# Side-chain replacements in a minibinder against methylglyoxal synthase

The target is methylglyoxal synthase from *Pseudoalteromonas translucida*.

Target sequence: MDQKIQSLPAKKNIALVAHDGKKAALKLWCIKHLNALSEHTLYATGTTGHLINKTTGLDVIQLLSGPMGGDQQLGAKIAEHEIHMLVFFWDPLASQPHDPDVKALLRLAAVWNIPVACNEVSADMLLSSPLMNVELERTLPDYEKYLATRQIDI

Starting binder sequence: GDDDDDDDDRYDLDDGNNLFALIVIAEFFYDKFGGEAGEVSEDDLREALDEKLKYVEDPKYRKMYKALYRKYKDKLVALAEDFKNF

In silico complex, binder last:
């Protein structure tokens, strides 16, 4: 598959998402990393954004709640290169086999080659990386060619 | 001839909302039918989509998903089958 190169900026747009049972853990993680997160622009879905802003004072751009289309907004922003990192504390043990929206979001993030953390340890390692605050090149597949190939196979 | 017709641009996949929604539908078909989505009748695909859409609370997104299915159904089936290879 042909590939493109694009930069992730040094100041990143970070999406913060948590299922209900993980919102407290995400909040505590944001408190722990307050200074590091303040260097970046934060997005969050639903009441998670309000919770983080109230407890930390961090500016958070609020997306819609999940039921009102917050996951769709987030997915669109990844596809349009507006989101550069995803922290998504989801709870696979507490929910039914999964909402295709979650799988689609993770698939999109992987294809668009953005850093993703689905648990606290991974998120700690990403924020501690020497790459976190620098401009970073990423390789992308040529998604137009990829989608055209699927049409040709028909 | 297409200068006066903007209908195709409404569901253009250059729009991130449309692209992500397409991936959501393909992921749902893969989740439900695995690598066998191409062997499922169009009536059964439509029925399965309608069942998924019952749990989409925002009517704007239900309408978008239906429109994308009508426009891209063959591509959706092909994508769902390809997801087993990734």
């Amino acid at each position: 598959m042909d590939q493109k190169i694009q930069s992730l900026p040094a100041k990143k747009n970070i999406a913060l998402v948590a299922h209900d049972g993980k919102k407290a853990a995400l909040k505590l993680w944001c408190i722990k990393h307050l200074n590091a997160l303040s260097e970046h622009t934060l997005y969050a879905t639903g009441t998670t954004g309000h919770l983080i802003n109230k407890t930390t004072g961090l500016d958070v751009i609020q997306l819609l709640s999940g039921p009102m289309g917050g996951d769709q907004q987030l997915g669109a922003k990844i596809a349009e290169h507006e989101i550069h990192m995803l922290v998504f504390f989801w709870d696979p043990l507490a929910s039914q086999p999964h909402d295709p929206d979650v799988k689609a979001l993770l698939r999109l993030a992987a294809v668009w080659n953005i850093p993703v953390a689905c648990n606290e340890v991974s998120a700690d390692m990403l924020l501690s990386s020497p790459l976190m605050n620098v401009e970073l090149e990423r390789t992308l597949p040529d998604y137009e060619k990829y989608l055209a190939t699927r049409q040709i196979d028909i | 001839g297409d200068d006066d017709d903007d209908d195709d641009d409404r569901y253009d996949l250059d729009d991130g909302n449309n692209l992500f929604a397409l991936i959501v539908i393909a992921e749902f078909f893969y989740d439900k039918f695995g690598g066998e989505a191409g062997e499922v009748s169009e009536d059964d695909l439509r029925e399965a989509l309608d069942e998924k859409l019952k749990y989409v609370e925002d009517p704007k997104y239900r309408k978008m998903y239906k429109a994308l299915y009508r426009k891209y159904k063959d591509k959706l089936v092909a994508l769902a089958e390809d997801f087993k290879n990734f």

All structures and binding effects described here, however plausible, are predictions rather than measurements.

## Candidate 1: L19W, E27W, D74F

In the binder's first helix, Leu19 rests against target Trp112 and Tyr143, while Glu27 touches target Pro100, Lys103 and Ala104 and forms a salt bridge with Arg107. Binder loop residue Asp74 has no stable partner. The triple variant is predicted to be a far weaker binder than the starting design, which remains the incumbent. No reliable pose emerges. The tryptophans may crowd the interface, but the three effects cannot be separated.

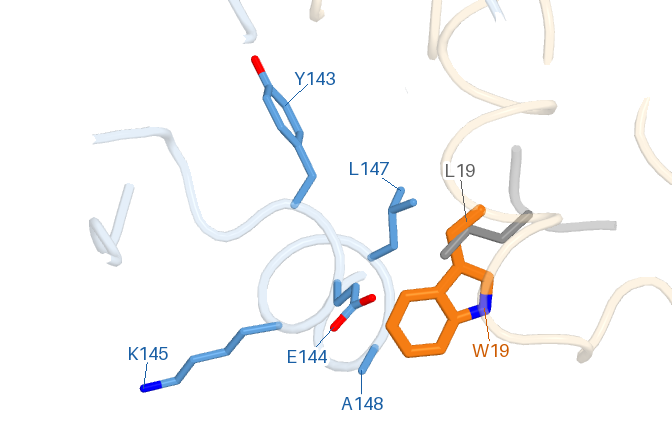
L19W near target Tyr143 and Leu147, with the old binder overlaid on the new pose (old side chain gray, new orange, target residues blue). These views use one predicted model apiece and draw its polar contacts as dashes; a bond that most other predictions lack is treated as absent in the text.

## Candidate 2: Y61T

Tyr61, in binder helix 3, lies against target Gly69 and Gln72. The computed verdict on Y61T is neutral, and tyrosine stays. The shorter threonine makes no lasting contact, and helix 1 exchanges some partners, which suggests that the ring's packing is modest in value or easily compensated.

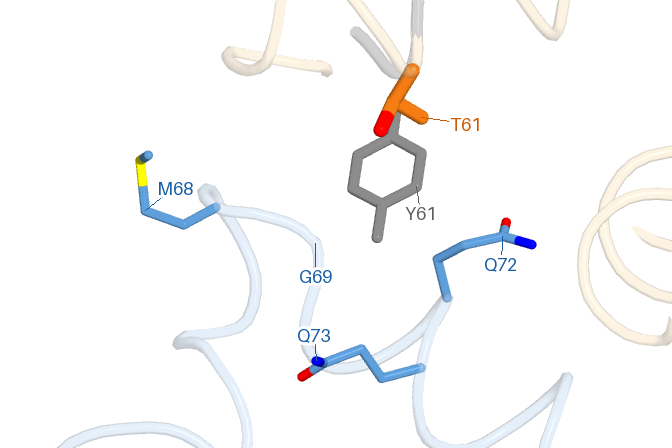
Y61T beside target Gly69 and Gln72.

## Candidate 3: L22F, K75Q

Leu22 in binder helix 1 has no regular contact, whereas loop residue Lys75 hydrogen-bonds to the backbone of target Leu147. The pair is expected to make little difference to binding and is not kept. Both new side chains reach target Ile152, and Gln75 bonds to the backbone of target Gln151. Losses elsewhere, including binder Phe20's contact with target Leu108, may offset these gains.

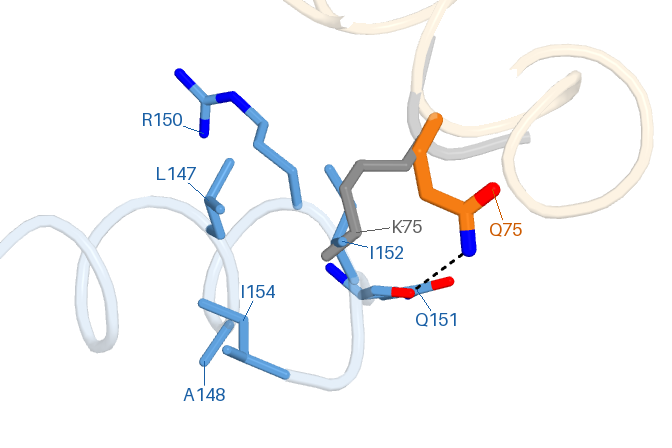
K75Q with target Leu147, Gln151 and Ile152.

## Candidate 4: D14K

Asp14, in the loop before binder helix 1, sits close to the likewise negative Glu144 of the target. The binder carrying D14K is predicted to outperform the incumbent and takes its place. Lys14 forms a salt bridge with that glutamate, so the gain plausibly comes from turning repulsion into attraction.

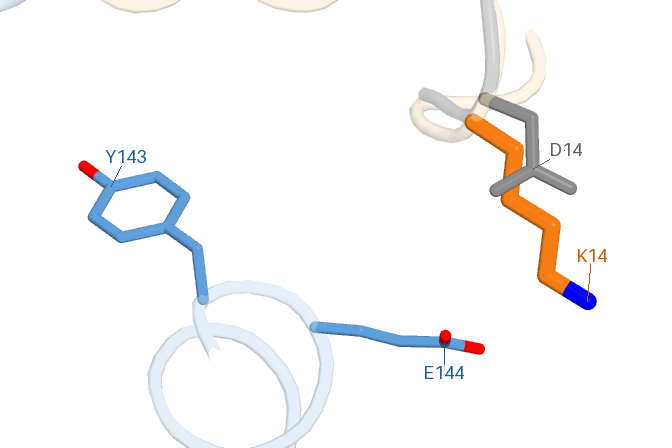
D14K beside target Tyr143 and Glu144.

## Candidate 5: E57Q, K75Q

Binder loop residue Glu57 grazes target Pro67, and Lys75 bonds to the backbone of target Leu147. This variant is modelled as binding about as well as the incumbent, so neither replacement is retained. Gln57 only brushes target Pro67 and Met68, while Gln75 hydrogen-bonds to target Gln151. Exchanging one backbone partner for another probably gains little.

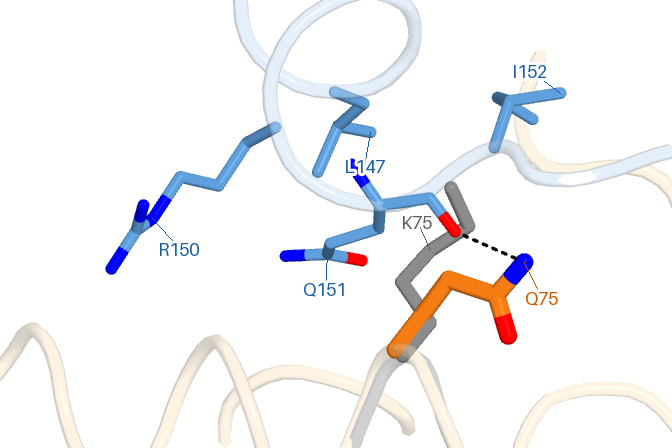
K75Q near target Leu147, Arg150 and Gln151.

## Candidate 6: I23V, E57Q

Ile23 in binder helix 1 contacts target Ala104, and Glu57 lies just within reach of target Pro67. The predicted effect on binding is neutral, and the incumbent stands. Val23 still meets target Ala104, suggesting that isoleucine's extra carbon is dispensable, and Gln57 again makes only glancing contact.

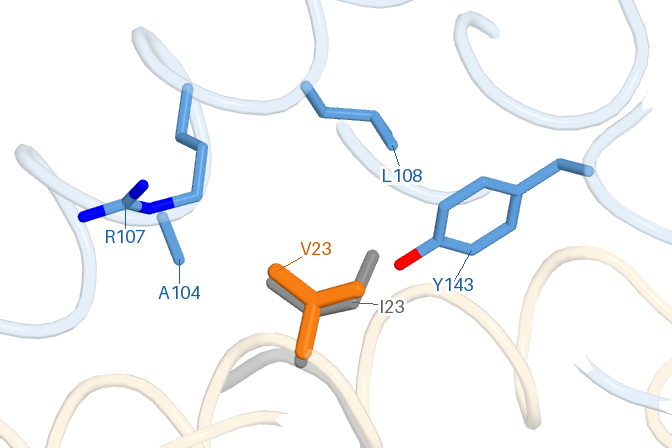
I23V with target Ala104, Arg107 and Leu108.

## Candidate 7: K75Q

Binder Lys75, hydrogen-bonded to the backbone of target Leu147, is now replaced alone. By prediction, K75Q makes essentially no difference, and lysine is retained. Glutamine bonds to the backbone of target Gln151 and leans on Gln151 and Ile152. Either long polar side chain apparently suits this position.

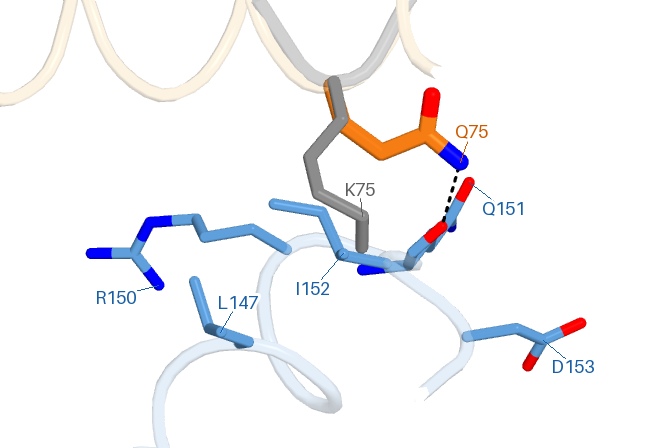
K75Q among target Leu147, Gln151, Ile152 and Asp153.

## Candidate 8: G16M, E27Y, D74F

Gly16, at the start of binder helix 1, bonds through its backbone to target Glu80. Binder Glu27 pairs with target Arg107, and binder Asp74 skims target Ile152. With all three replacements, the binder roughly matches the incumbent in computed binding and is set aside.

Met16 lies against target Ala76, Ala79, Glu80 and Tyr143, Tyr27 hydrogen-bonds to target Arg107, and Phe74 finds no stable partner. The added packing may balance the lost salt bridge and backbone bond.

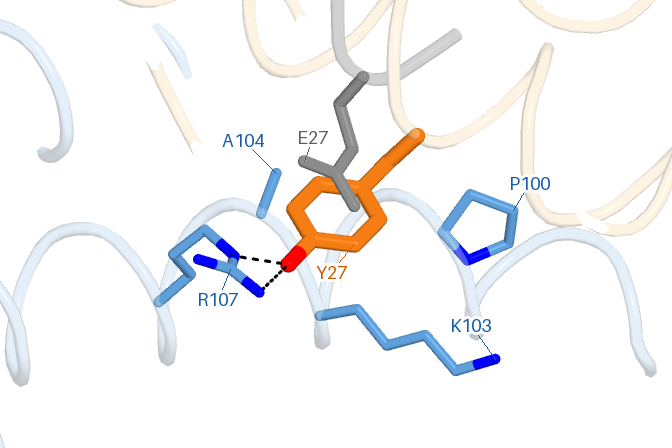
E27Y beside target Lys103, Ala104 and Arg107.

## Candidate 9: N17P, E57Q

Asn17 in binder helix 1 touches target Ala76 and makes a backbone hydrogen bond to target Gln72; binder Glu57 grazes target Pro67. The variant is predicted to bind far more weakly than the incumbent and is dropped. It has no dependable pose. Because E57Q is tolerated in candidates 5 and 6, suspicion falls on proline, which lacks an amide hydrogen and restricts the backbone.

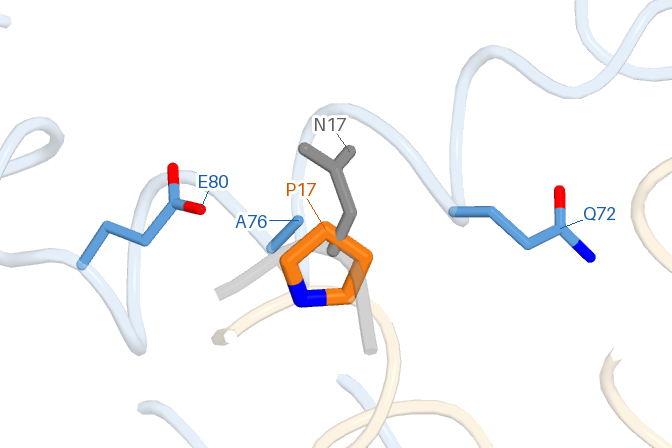
N17P near target Gln72, Ala76 and Glu80.

## Candidate 10: D58I, F83E

Binder loop residue Asp58 lightly touches target Met68, and Phe83 in helix 4 rests on target Arg107. The computed verdict is strongly destabilizing for binding, so the incumbent stays. The binder cannot be placed with confidence, leaving no contacts to explain the result. Losing either a polar loop residue or an aromatic ring could be responsible.

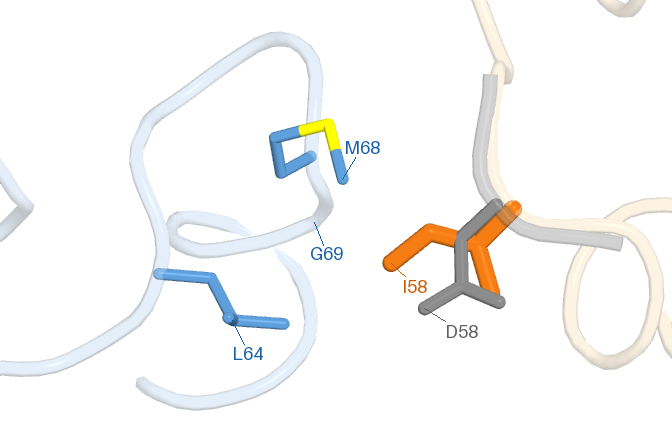
D58I with target Leu64, Met68 and Gly69.

## Candidate 11: I23V, E57Q, D58N

Binder Ile23 meets target Ala104, while binder Glu57 and Asp58 only skirt target Pro67 and Met68. Together the replacements are expected to improve binding, and all three enter the incumbent.

Val23 keeps the same contact. Gln57 now forms a backbone-to-backbone hydrogen bond with target Pro67, Asn58 bonds to the backbone of target Met68, and each packs against its partner. Candidate 6 differs only in lacking D58N, so that replacement makes the difference, at least in this company. Asparagine's side chain can donate a hydrogen bond where aspartate's cannot, which may seat the loop.

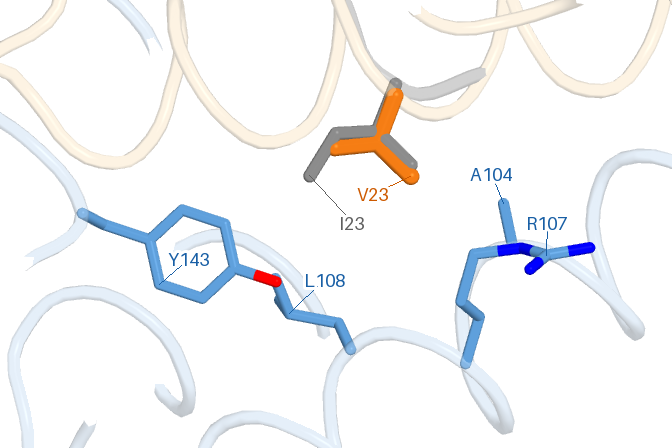
I23V near target Ala104, Leu108 and Tyr143.

## Candidate 12: G16H, E27M

The backbone of binder Gly16 bonds to target Glu80, and binder Glu27 spans target Pro100, Lys103 and Ala104 while pairing with Arg107. The binder carrying G16H and E27M falls far below the incumbent in predicted binding and is discarded.

His16 touches the same residues as Met16 in candidate 8, but binder Asn17 loses its hold on target Gln72 and Ala76. Met27 contacts only target Arg107, without the polar bond that glutamate or tyrosine supplies. Either disturbance could account for the decline.

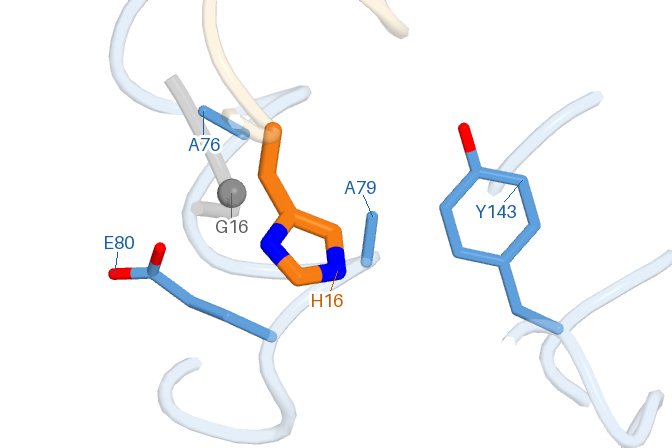
G16H among target Ala76, Ala79, Glu80 and Tyr143.

## Candidate 13: F28I, K52A

Phe28 in binder helix 1 sits on target Pro100, and Lys52 in helix 2 forms a salt bridge with target Asp101. The variant is predicted to be a slightly stronger binder and becomes the incumbent. Ile28 preserves the proline contact, Ala52 has no steady partner, and binder Leu13 gains a backbone hydrogen bond to target Tyr143. Smaller side chains may let the binder settle differently, though neither replacement can be credited alone.

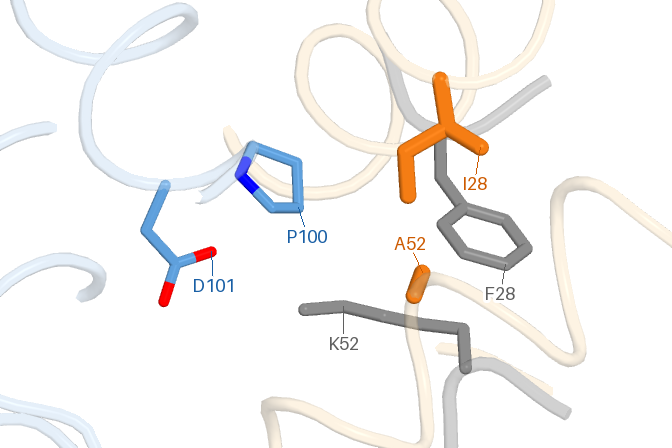
F28I and K52A beside target Pro100 and Asp101.

## Candidate 14: F20S

Phe20 in binder helix 1 nestles among target Asp71, Gln72, Gly75, Asp101, Ala104, Leu105 and Leu108. F20S is expected to impair binding severely, and phenylalanine stays. No trustworthy pose remains. A small polar serine presumably cannot fill the space between target helices that the ring occupies.

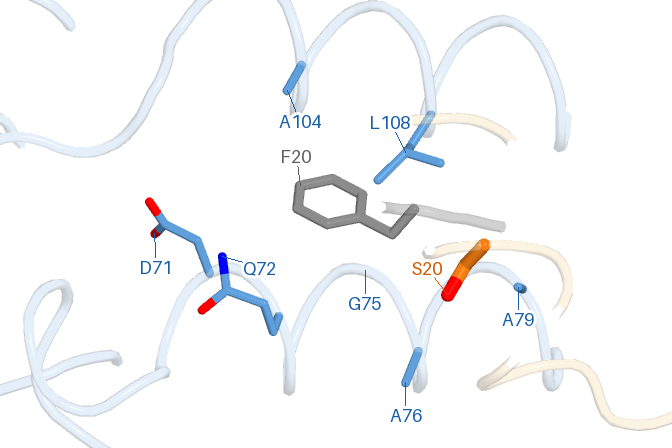
F20S with target Gln72, Gly75, Ala104 and Leu108.

## Candidate 15: L19W, L79Y

Binder Leu19 lies against target Trp112 and Tyr143, while Leu79 in helix 4 brushes target Tyr146 and Ile152. The modelled verdict is strongly destabilizing for binding, and both leucines are kept.

Trp19 touches target Ala79, Tyr143 and Leu147 but not Trp112, Tyr79 meets target Leu147 and Arg150, and binder Glu27 loses packing. L19W also features in candidate 1, suggesting that its bulk displaces helix 1, although it is never tested alone.

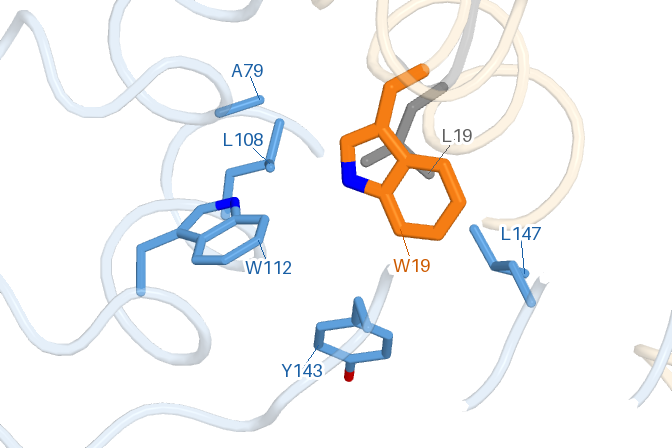
L19W among target Ala79, Trp112, Tyr143 and Leu147.

## Candidate 16: D15N, N17P, Q57E

Binder loop residue Asp15 lies near the like-charged target Glu80. The backbones of binder Asn17 and Gln57 bond to target Gln72 and Pro67, respectively. Carrying these replacements, the binder is predicted to underperform the incumbent by a wide margin and is not adopted. As in candidate 9, no reliable pose emerges. Proline is again the likely cause, and any benefit from removing the charge at position 15 cannot be seen.

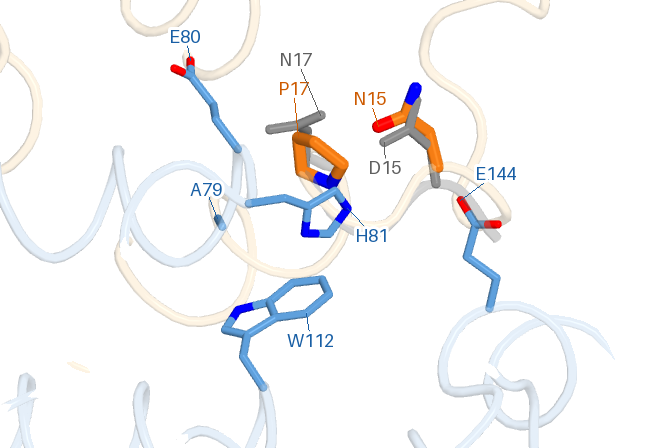
N17P and D15N near target Ala79, Glu80 and His81, with the old binder overlaid on the new pose.

## The final design and what the target favors

The best design is candidate 13, carrying D14K, I23V, F28I, K52A, E57Q and D58N. It is predicted to bind far better than the starting design, with moderate confidence in the modelled interface.

Final sequence: GDDDDDDDDRYDLKDGNNLFALVVIAEIFYDKFGGEAGEVSEDDLREALDEALKYVQNPKYRKMYKALYRKYKDKLVALAEDFKNF

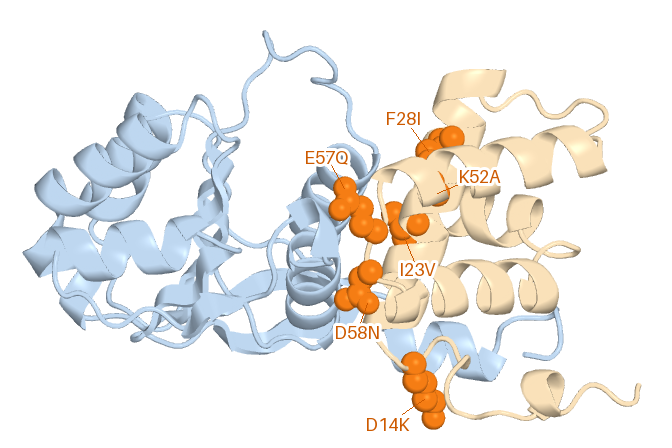
The final complex, with the target pale blue, the binder pale orange and side chains that differ from the start as orange spheres.

The predictions favor an interface built on binder helix 1. It needs a large hydrophobic anchor, Phe20, between the target helices, with Leu19 against target Trp112 and Tyr143. Modest aliphatic side chains suffice at positions 23 and 28, facing target Ala104 and Pro100. Binder Glu27 and Asp31 complement target Arg107 and Lys103.

In the loops, the predictions favor lysine over aspartate at position 14, although its salt bridge with target Glu144 gives way to packing on Leu147 in the final model. They also favor a neutral hydrogen-bond donor at position 58, alongside Gln57, facing the backbone of target Pro67 and Met68.

They argue against serine at position 20 and, less directly, proline at 17, tryptophan at 19, and the pairs G16H with E27M and D58I with F83E. Extra contacts alone, such as those around target Gln151 and Ile152, bring no clear predicted gain.